A binder for this site had to satisfy two kinds of surface at once. One is the edge of a β-strand, where backbone groups can hydrogen bond with a partner strand. The other is a loop that sets small apolar residues beside an acid and a base, so that greasy contact, hydrogen bonding and charge all matter within a short distance. The target is a DUF2190 family protein from Pseudomonadaceae, and the binder is a 75-residue minibinder. All structures and outcomes below were computed by a prediction model, and no experiment has confirmed them.

Target sequence: MSAQASKTREGEVLPIVSPGASRGKSALIQGTAFTSDVIQGEALYIFCQSLIHLAEGNTVSDTDAPIDARGGCYLNANRGRQVSVKLLAGEEPATVWIHEVR

Starting binder sequence: SSDEELIEIAKDLIEKLKENGKDNLASAVQQILDALEAGVDGDVVVKYKVGSITISQRLKPKDFRDFVKAIESAV

Predicted structure:
Amino acid sequence: MSAQASKTREGEVLPIVSPGASRGKSALIQGTAFTSDVIQGEALYIFCQSLIHLAEGNTVSDTDAPIDARGGCYLNANRGRQVSVKLLAGEEPATVWIHEVR
Amino acid sequence: SSDEELIEIAKDLIEKLKENGKDNLASAVQQILDALEAGVDGDVVVKYKVGSITISQRLKPKDFRDFVKAIESAV
Repeated sequence: MSAQASKTREGEVLPIVSPGASRGKSALIQGTAFTSDVIQGEALYIFCQSLIHLAEGNTVSDTDAPIDARGGCYLNANRGRQVSVKLLAGEEPATVWIHEVR
Repeated sequence: SSDEELIEIAKDLIEKLKENGKDNLASAVQQILDALEAGVDGDVVVKYKVGSITISQRLKPKDFRDFVKAIESAV
């Protein structure tokens, strides 16, 4: 139930977003990949407290683009496609949330 | 001096990314490099493509190094 929200003393707040439907939630550990549900909209919001690799499709590797979703990350998306994520090497285990954006 | 080291890392990485056909990631690192050289002390919004996906993320200055090093590990 409890989500671990990022807190800062510089007055930074997480983006205020009304997340749409979930396209996946996974407790990531080193060496494992997670693939989202099939995307039905045009944009995703991804949040994860560790750095992750991201690829379009159902596979992802250590050479795929890193993203920093620790403050949330927006990306456009294509209906009918999926995204896959995995932790960067050395990152602590963390849960990833993938949502469509309304 | 720490920023000077990161600037040199970013310059070398951009060249390597272009040589490996990763112009999209080179563009992301270039956006960080531009901010470092301009002395920007605020957040930077970095936009880059991964296949057909366009990523837009806001990075704090304290996270620039982690981001650059993450991209370096993906070369």

In the starting model, the binder's second strand lay along the target strand. Thr54 and Ser56 paired through their backbones with target Asn76 and Tyr74, while Ile53, Ile55, Gln57 and Leu59 turned side chains toward the target. Ser52, just before this strand, hydrogen bonded with target Glu56 and Asn78. On the binder's third helix, Asp63 and Asp66 formed salt bridges with target Arg70, and Ala70, Ile71 and Ala74 lay against target Pro66. Tyr48 and Val50, on the first strand, met target Pro66 and Ala65.

### Round 1: positions 53, 66 and 67

The replacements were leucine for Ile53, phenylalanine for Asp66 and glutamine for Phe67. Together they were predicted to bind far worse, and the starting design remained the running best. Ile53 had covered target Glu56 and Leu75, Asp66 had bridged Arg70, and Phe67 had only grazed Pro66. The new model gave no trustworthy placement, so its contacts cannot be read. Loss of the acid facing Arg70 probably contributed, but the three changes were not separated.

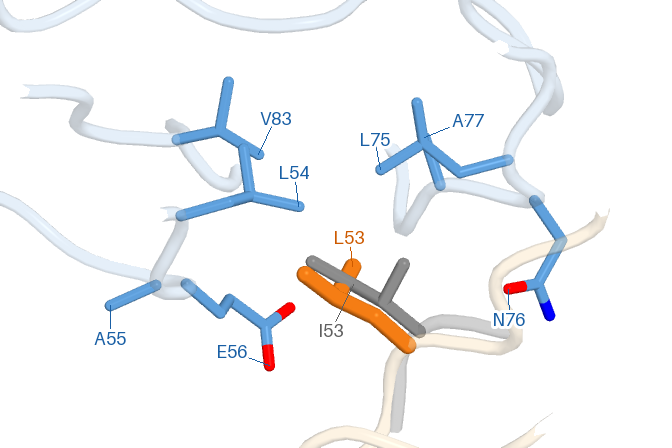
Leucine in place of Ile53 (old side chain gray, new one orange), with target residues including Glu56, Leu75 and Val83 in blue. Dashes in these pictures mark polar contacts in a single prediction; the discussion ignores those that don't recur across predictions.

### Round 2: positions 48 and 53

Glutamine in place of Tyr48 was combined with leucine in place of Ile53. The pair ranked higher and became the running best. Gln48 kept the side-chain hydrogen bond to the backbone of target Pro66, and Leu53 still covered Glu56 and Leu75. The binder also shifted: Ile55 gained Cys73 but lost Leu54, Gln57 exchanged packing on Asp68 for Ile67, Asp63 settled against Arg70, and Leu25 left Ala65. The gain may owe as much to this shift as to either side chain.

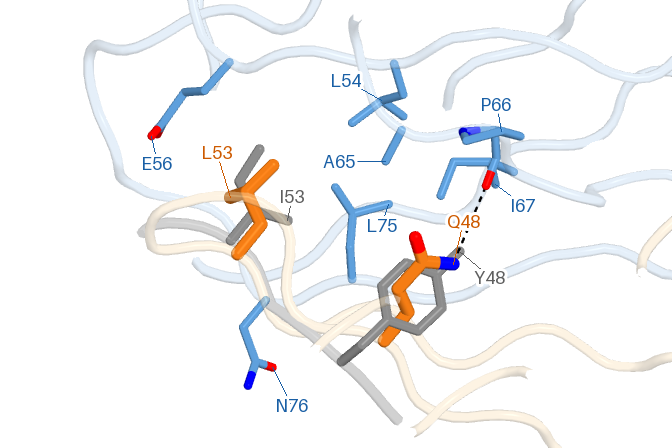
Glutamine in place of Tyr48 and leucine in place of Ile53, near target Glu56, Pro66 and Leu75.

### Round 3: positions 57 and 66

Valine replaced Gln57 and glutamate replaced Asp66. The predicted loss was large, and neither was kept. Gln57 had touched target Ile67 and Cys73 while its side chain hydrogen bonded to the backbone of Asp68; Asp66 had bridged Arg70. No dependable pose came back. Valine cannot make that side-chain hydrogen bond, which is a likely part of the problem, though the longer acid at 66 was changed at the same time.

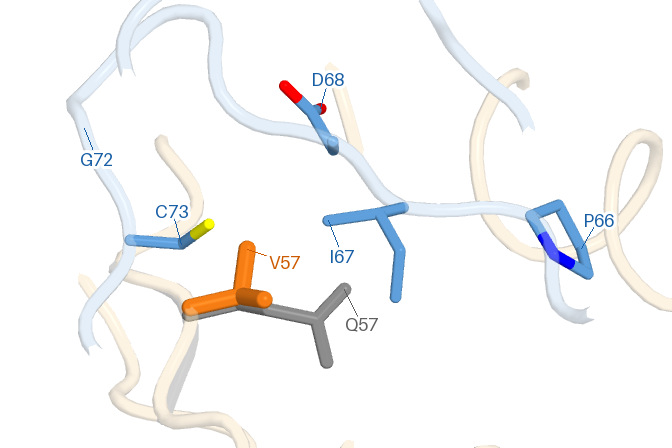
Valine in place of Gln57, near target Ile67, Asp68 and Cys73.

### Round 4: position 57

This round held a single replacement, leucine for Gln57. It was predicted to be very harmful, and the running best stood. Here the effect belongs to position 57 alone. Leucine is close to glutamine in size but has no polar group to hydrogen bond with the backbone of target Asp68, which is the probable reason. The model again offered no reliable pose to inspect.

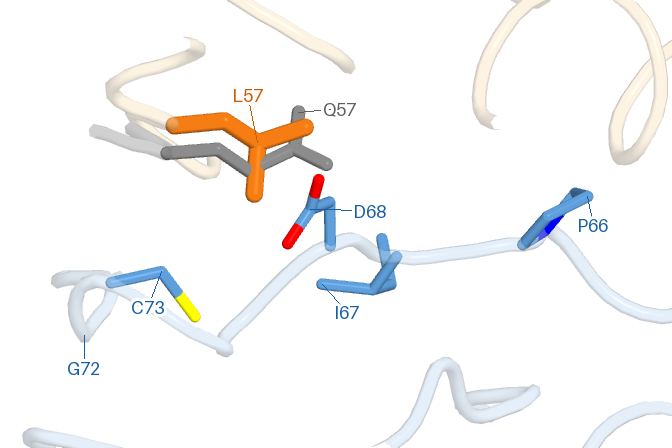
Leucine in place of Gln57, near target Ile67, Asp68 and Cys73.

### Round 5: position 70

Phenylalanine was placed at Ala70, on the third helix. It ranked far lower and was dropped. The small alanine had made only light contact with target Leu51, Pro66 and Leu88. A bulky ring probably had too little room there, although the new model was too uncertain to show where it went.

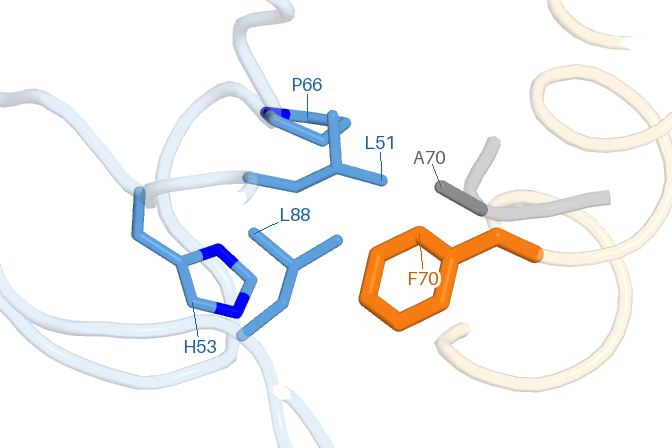
Phenylalanine in place of Ala70, near target Leu51, Pro66 and Leu88.

### Round 6: position 60

Glutamate in place of Lys60, at the end of the second strand, was predicted to bind worse, so lysine stayed. Lys60 had lightly touched target Glu10, and the new side chain held no steady contact. The likely cause is charge: an acid facing Glu10 would be repelled where a base was attracted. Elsewhere, Val50 gained target Leu54 and Phe67 lost Ile67.

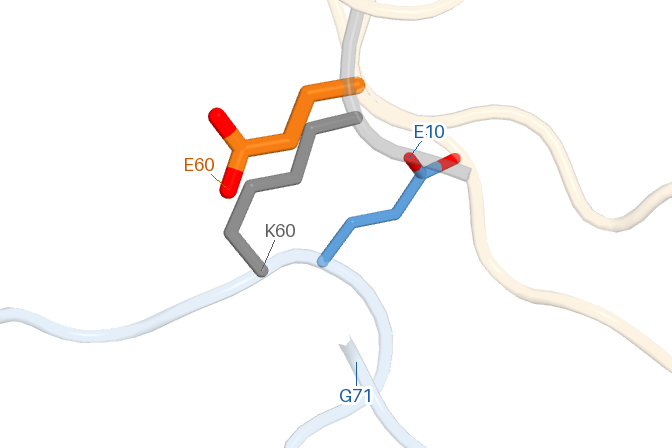
Glutamate in place of Lys60, near target Glu10 and Gly71.

### Round 7: position 71

Valine in place of Ile71 gave a predicted loss, and isoleucine was retained. Both side chains are apolar and both met target Pro66; the valine contact was, if anything, the fuller of the two. The contacts therefore do not explain the result.

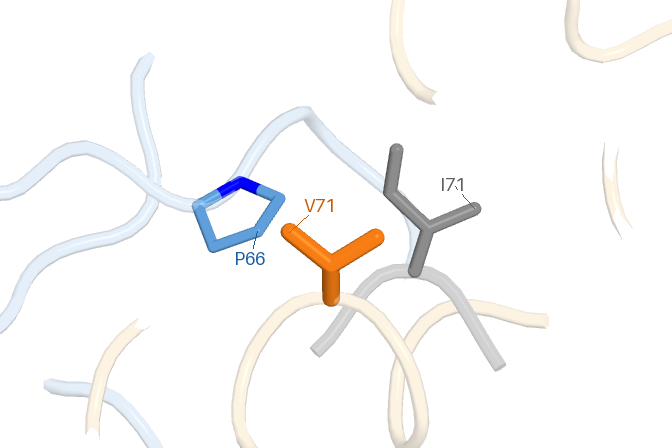
Valine in place of Ile71, near target Pro66.

### Round 8: position 57

Serine was tried in place of Gln57. It was predicted to be helpful and was carried forward into a new running best. The shorter side chain gave up packing on target Ile67 and Cys73 but still hydrogen bonded to the backbone of Asp68. Set beside the valine and leucine results, this suggests that polarity counts for more than bulk at position 57. Around it, Leu25 and Phe67 gained contact with Pro66, while Ala74 lost it.

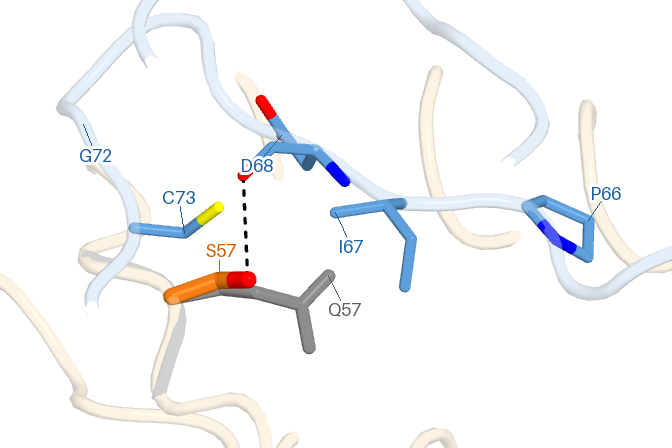
Serine in place of Gln57, near target Ile67, Asp68 and Cys73.

### Round 9: positions 53 and 59

Aspartate replaced Leu53 and phenylalanine replaced Leu59. The pair ranked far lower, and both leucines were kept. Leu53 had covered target Glu56 and Leu75, and Leu59 had rested on Asp68. An acid at 53 would sit beside an acidic and a greasy residue, a poor match for either. That is a plausible cause, but the share due to Phe59 is unknown, and no reliable pose was available.

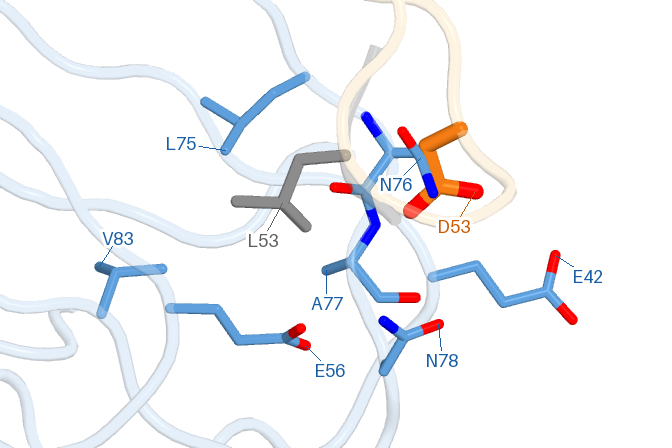
Aspartate in place of Leu53, laid onto the earlier design's pose, near target Glu56, Leu75 and Val83.

### Round 10: positions 52, 63 and 67

Three replacements were made together: valine for Ser52, tyrosine for Asp63 and glutamate for Phe67. The predicted loss was large, and the running best did not change. Before, Ser52 hydrogen bonded with target Glu56 and Asn78, Asp63 bridged Arg70 despite lying near the like-charged Asp68, and Phe67 packed on Pro66, Ile67 and Asp68. The set removed polar, charged and apolar partners in turn, which may explain the damage. The new pose was not dependable, and the blame cannot be divided.

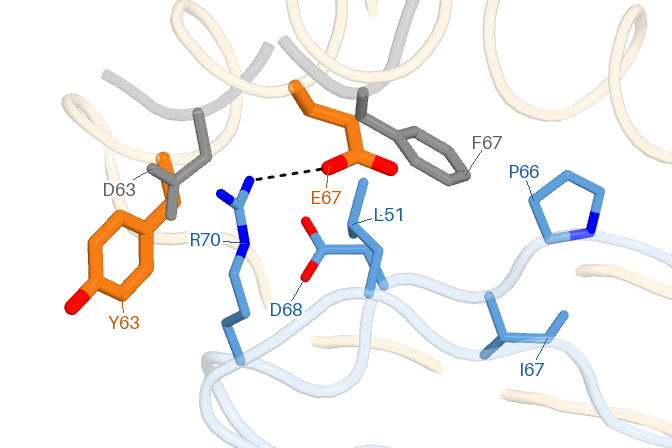
Glutamate in place of Phe67 and tyrosine in place of Asp63, near target Pro66, Ile67, Asp68 and Arg70.

### Round 11: positions 54, 55 and 74

Asparagine replaced Thr54, valine replaced Ile55 and glutamine replaced Ala74. The trio was predicted to bind better, and all three were carried forward. Asn54 kept its backbone pairing with target Asn76. Val55 held Ile67, Cys73 and Leu75 but let go of Leu54. Gln74 packed on Pro66, which alanine had only brushed. That added reach may have helped, though no single replacement can be credited.

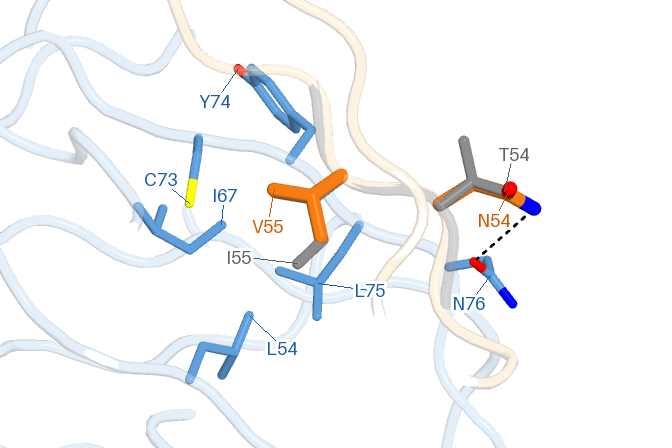
Valine in place of Ile55 and asparagine in place of Thr54, near target Ile67, Cys73, Leu75 and Asn76.

### Round 12: position 66

Alanine in place of Asp66 ranked lower, and aspartate stayed. The salt bridge with target Arg70 disappeared, leaving only light contact with Leu51 and Arg70, and the neighboring Phe67 came away from Pro66. Losing the negative charge opposite Arg70 is the simplest explanation.

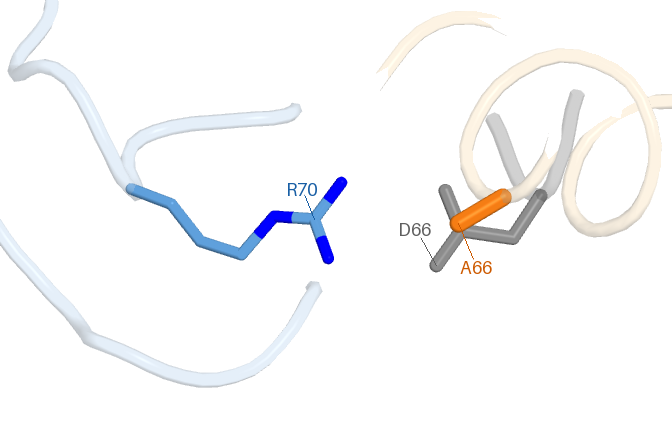
Alanine in place of Asp66, near target Arg70.

### Round 13: positions 58 and 59

Phenylalanine for Arg58 and tyrosine for Leu59 were tested together. They were predicted to bind far worse and were not kept. Yet Phe58 preserved the backbone pairing with target Gly72 and added contact with Tyr74, Tyr59 still rested on Asp68, and Ile71 gained Pro66. Nothing in these contacts accounts for so large a loss.

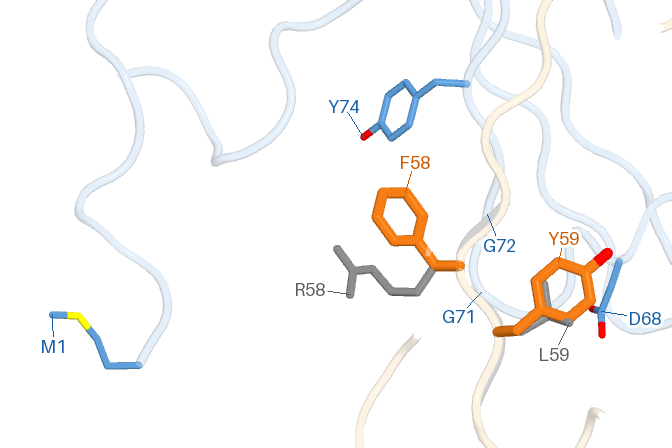
Phenylalanine in place of Arg58 and tyrosine in place of Leu59, near target Asp68, Gly72 and Tyr74.

### Round 14: positions 56, 63 and 67

Threonine replaced Ser56, and tyrosine replaced both Asp63 and Phe67. The combination was predicted to be harmful, so the running best held. Thr56 kept its backbone pairing with target Tyr74. Tyr63 still lay against Arg70 but could not form the salt bridge, a probable source of the loss. Tyr67 gained a side-chain hydrogen bond to the backbone of Pro66 and lost Ile67, while Ser57 lost its hydrogen bond to Asp68.

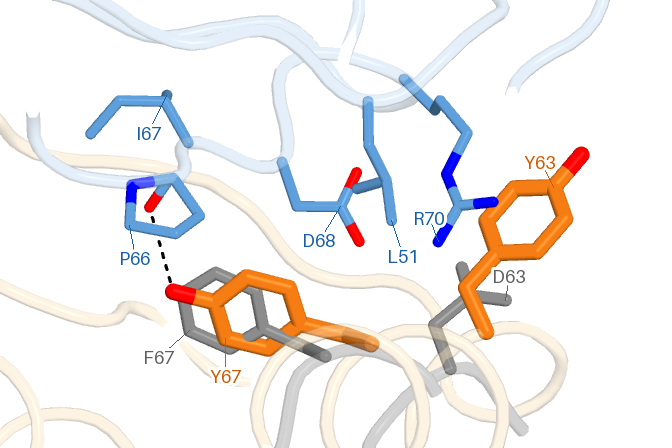
Tyrosine in place of Phe67 and of Asp63, near target Pro66, Ile67, Asp68 and Arg70.

### Round 15: positions 8 and 56

Arginine in place of Glu8 was paired with threonine in place of Ser56. The two were predicted to be harmless, with no clear change in rank, and were not adopted. Position 8, on the first helix, had no steady target contact before or after. Thr56 paired with target Tyr74 through its backbone just as serine had, which fits the flat result.

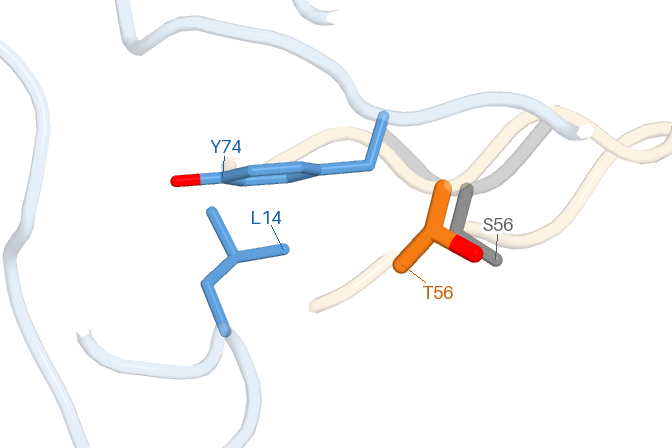
Threonine in place of Ser56, near target Leu14 and Tyr74.

### Round 16: positions 52, 53 and 67

Tyrosine replaced Ser52, isoleucine replaced Leu53 and tyrosine replaced Phe67. The set ranked far lower and was set aside. Tyr52 merely skimmed target Glu56, Asn76 and Asn78, where serine had hydrogen bonded with Glu56 and Asn78; its bulk may not have suited the spot. Ile53 kept leucine's contacts. Tyr67 hydrogen bonded to the backbone of Pro66 but left Ile67. Leu25, Asn24 and Ala28 gained loop contacts, while Gln48 lost its hydrogen bond to Pro66 and Val50 lost Ala65. The causes remain entangled.

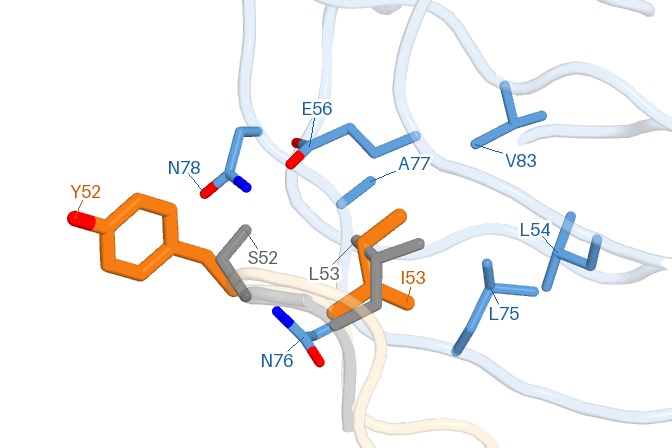
Isoleucine in place of Leu53 and tyrosine in place of Ser52, near target Glu56, Leu75 and Asn78.

### Round 17: positions 19 and 67

Lysine in place of Glu19 and tyrosine in place of Phe67 gave a predicted loss, and neither was retained. Residue 19 had no steady target contact in either form. Tyr67 kept Asp68 but lost Pro66 and Ile67. The added hydroxyl probably suits that apolar patch less well than a plain ring, though the pair was not split.

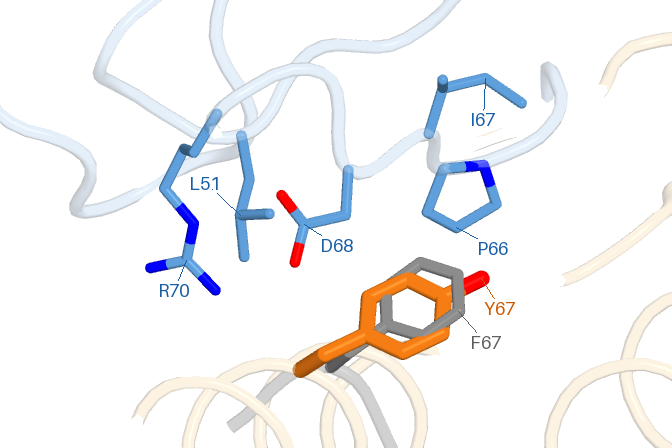
Tyrosine in place of Phe67, near target Pro66, Ile67 and Asp68.

### Round 18: positions 56 and 64

Threonine in place of Ser56 came with arginine in place of Phe64. The pair ranked about level with the running best, which was left unchanged. Thr56 again preserved the backbone pairing with target Tyr74, and residue 64 had no steady target contact either way. Phe67 picked up Leu51, with no visible benefit. Changes that leave the main contacts intact would be expected to matter little.

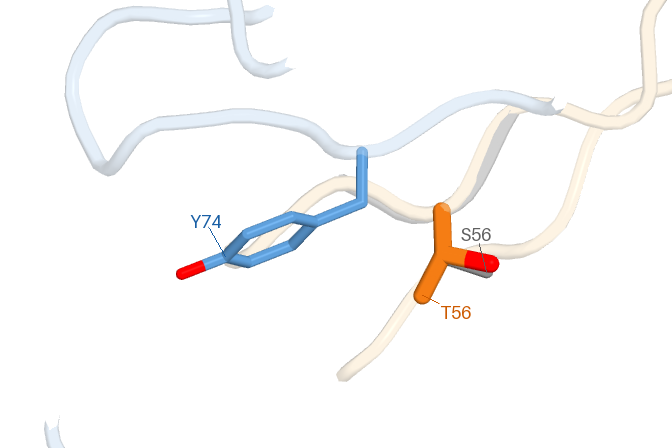
Threonine in place of Ser56, near target Tyr74.

### Round 19: positions 50, 53 and 54

Tyrosine replaced both Val50 and Leu53, and isoleucine replaced Asn54. The predicted loss was large, and the running best stood. Tyr50 added target Leu54 and Ala55, and Tyr53 added Val83. Against that, Ile54 kept only part of the backbone hydrogen bonding with Asn76, and Phe67 lost Pro66. Weaker strand pairing may have outweighed the new aromatic contact, but the three changes cannot be told apart.

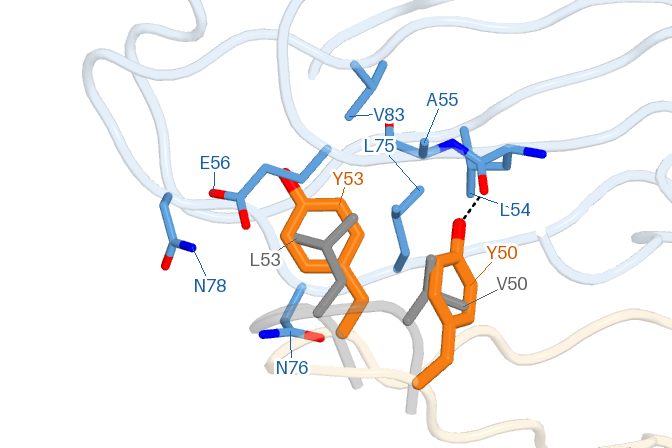
Tyrosine in place of Leu53 and of Val50, near target Leu54, Glu56, Leu75 and Val83.

### The final design

The best design was the one reached in round 11, predicted to bind far better than the start. It carries Gln48, Leu53, Asn54, Val55, Ser57 and Gln74.

Final binder sequence: SSDEELIEIAKDLIEKLKENGKDNLASAVQQILDALEAGVDGDVVVKQKVGSLNVSSRLKPKDFRDFVKAIESQV

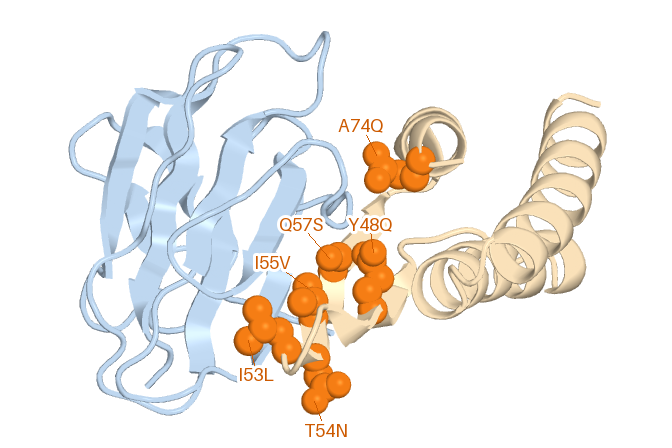
The whole final complex, target pale blue and binder pale orange, with the side chains that differ from the start shown as orange spheres.

### What this target wants from a binder

The predictions favor a binder strand, residues 53 to 59, that pairs by backbone with target Gly72, Tyr74 and Asn76. Within it, position 57 has the clearest rule: a side chain able to hydrogen bond to the backbone of Asp68. Serine ranked above glutamine, and leucine alone was very harmful. Aliphatic residues at 53 and 55 suit the apolar strand face; aspartate or tyrosine at 53 appeared only in losing groups. Serine or threonine both seem acceptable at 56.

On the third helix, an acid is favored at 66, opposite target Arg70, and probably at 63. Phenylalanine looks best at 67, since tyrosine lost contact with Ile67 in every combination tried, all of which ranked lower. Position 70 should stay small, 71 is better as isoleucine for reasons the contacts do not show, and glutamine at 74 is promising but unproven by itself.

At the edges, a base at 60 is preferred over an acid near target Glu10, and Ser52 is best left hydrogen bonding with Glu56 and Asn78. Above all, the predictions warn against trading a matched polar or charged partner for greasy bulk: extra contact did not reliably bring a better rank.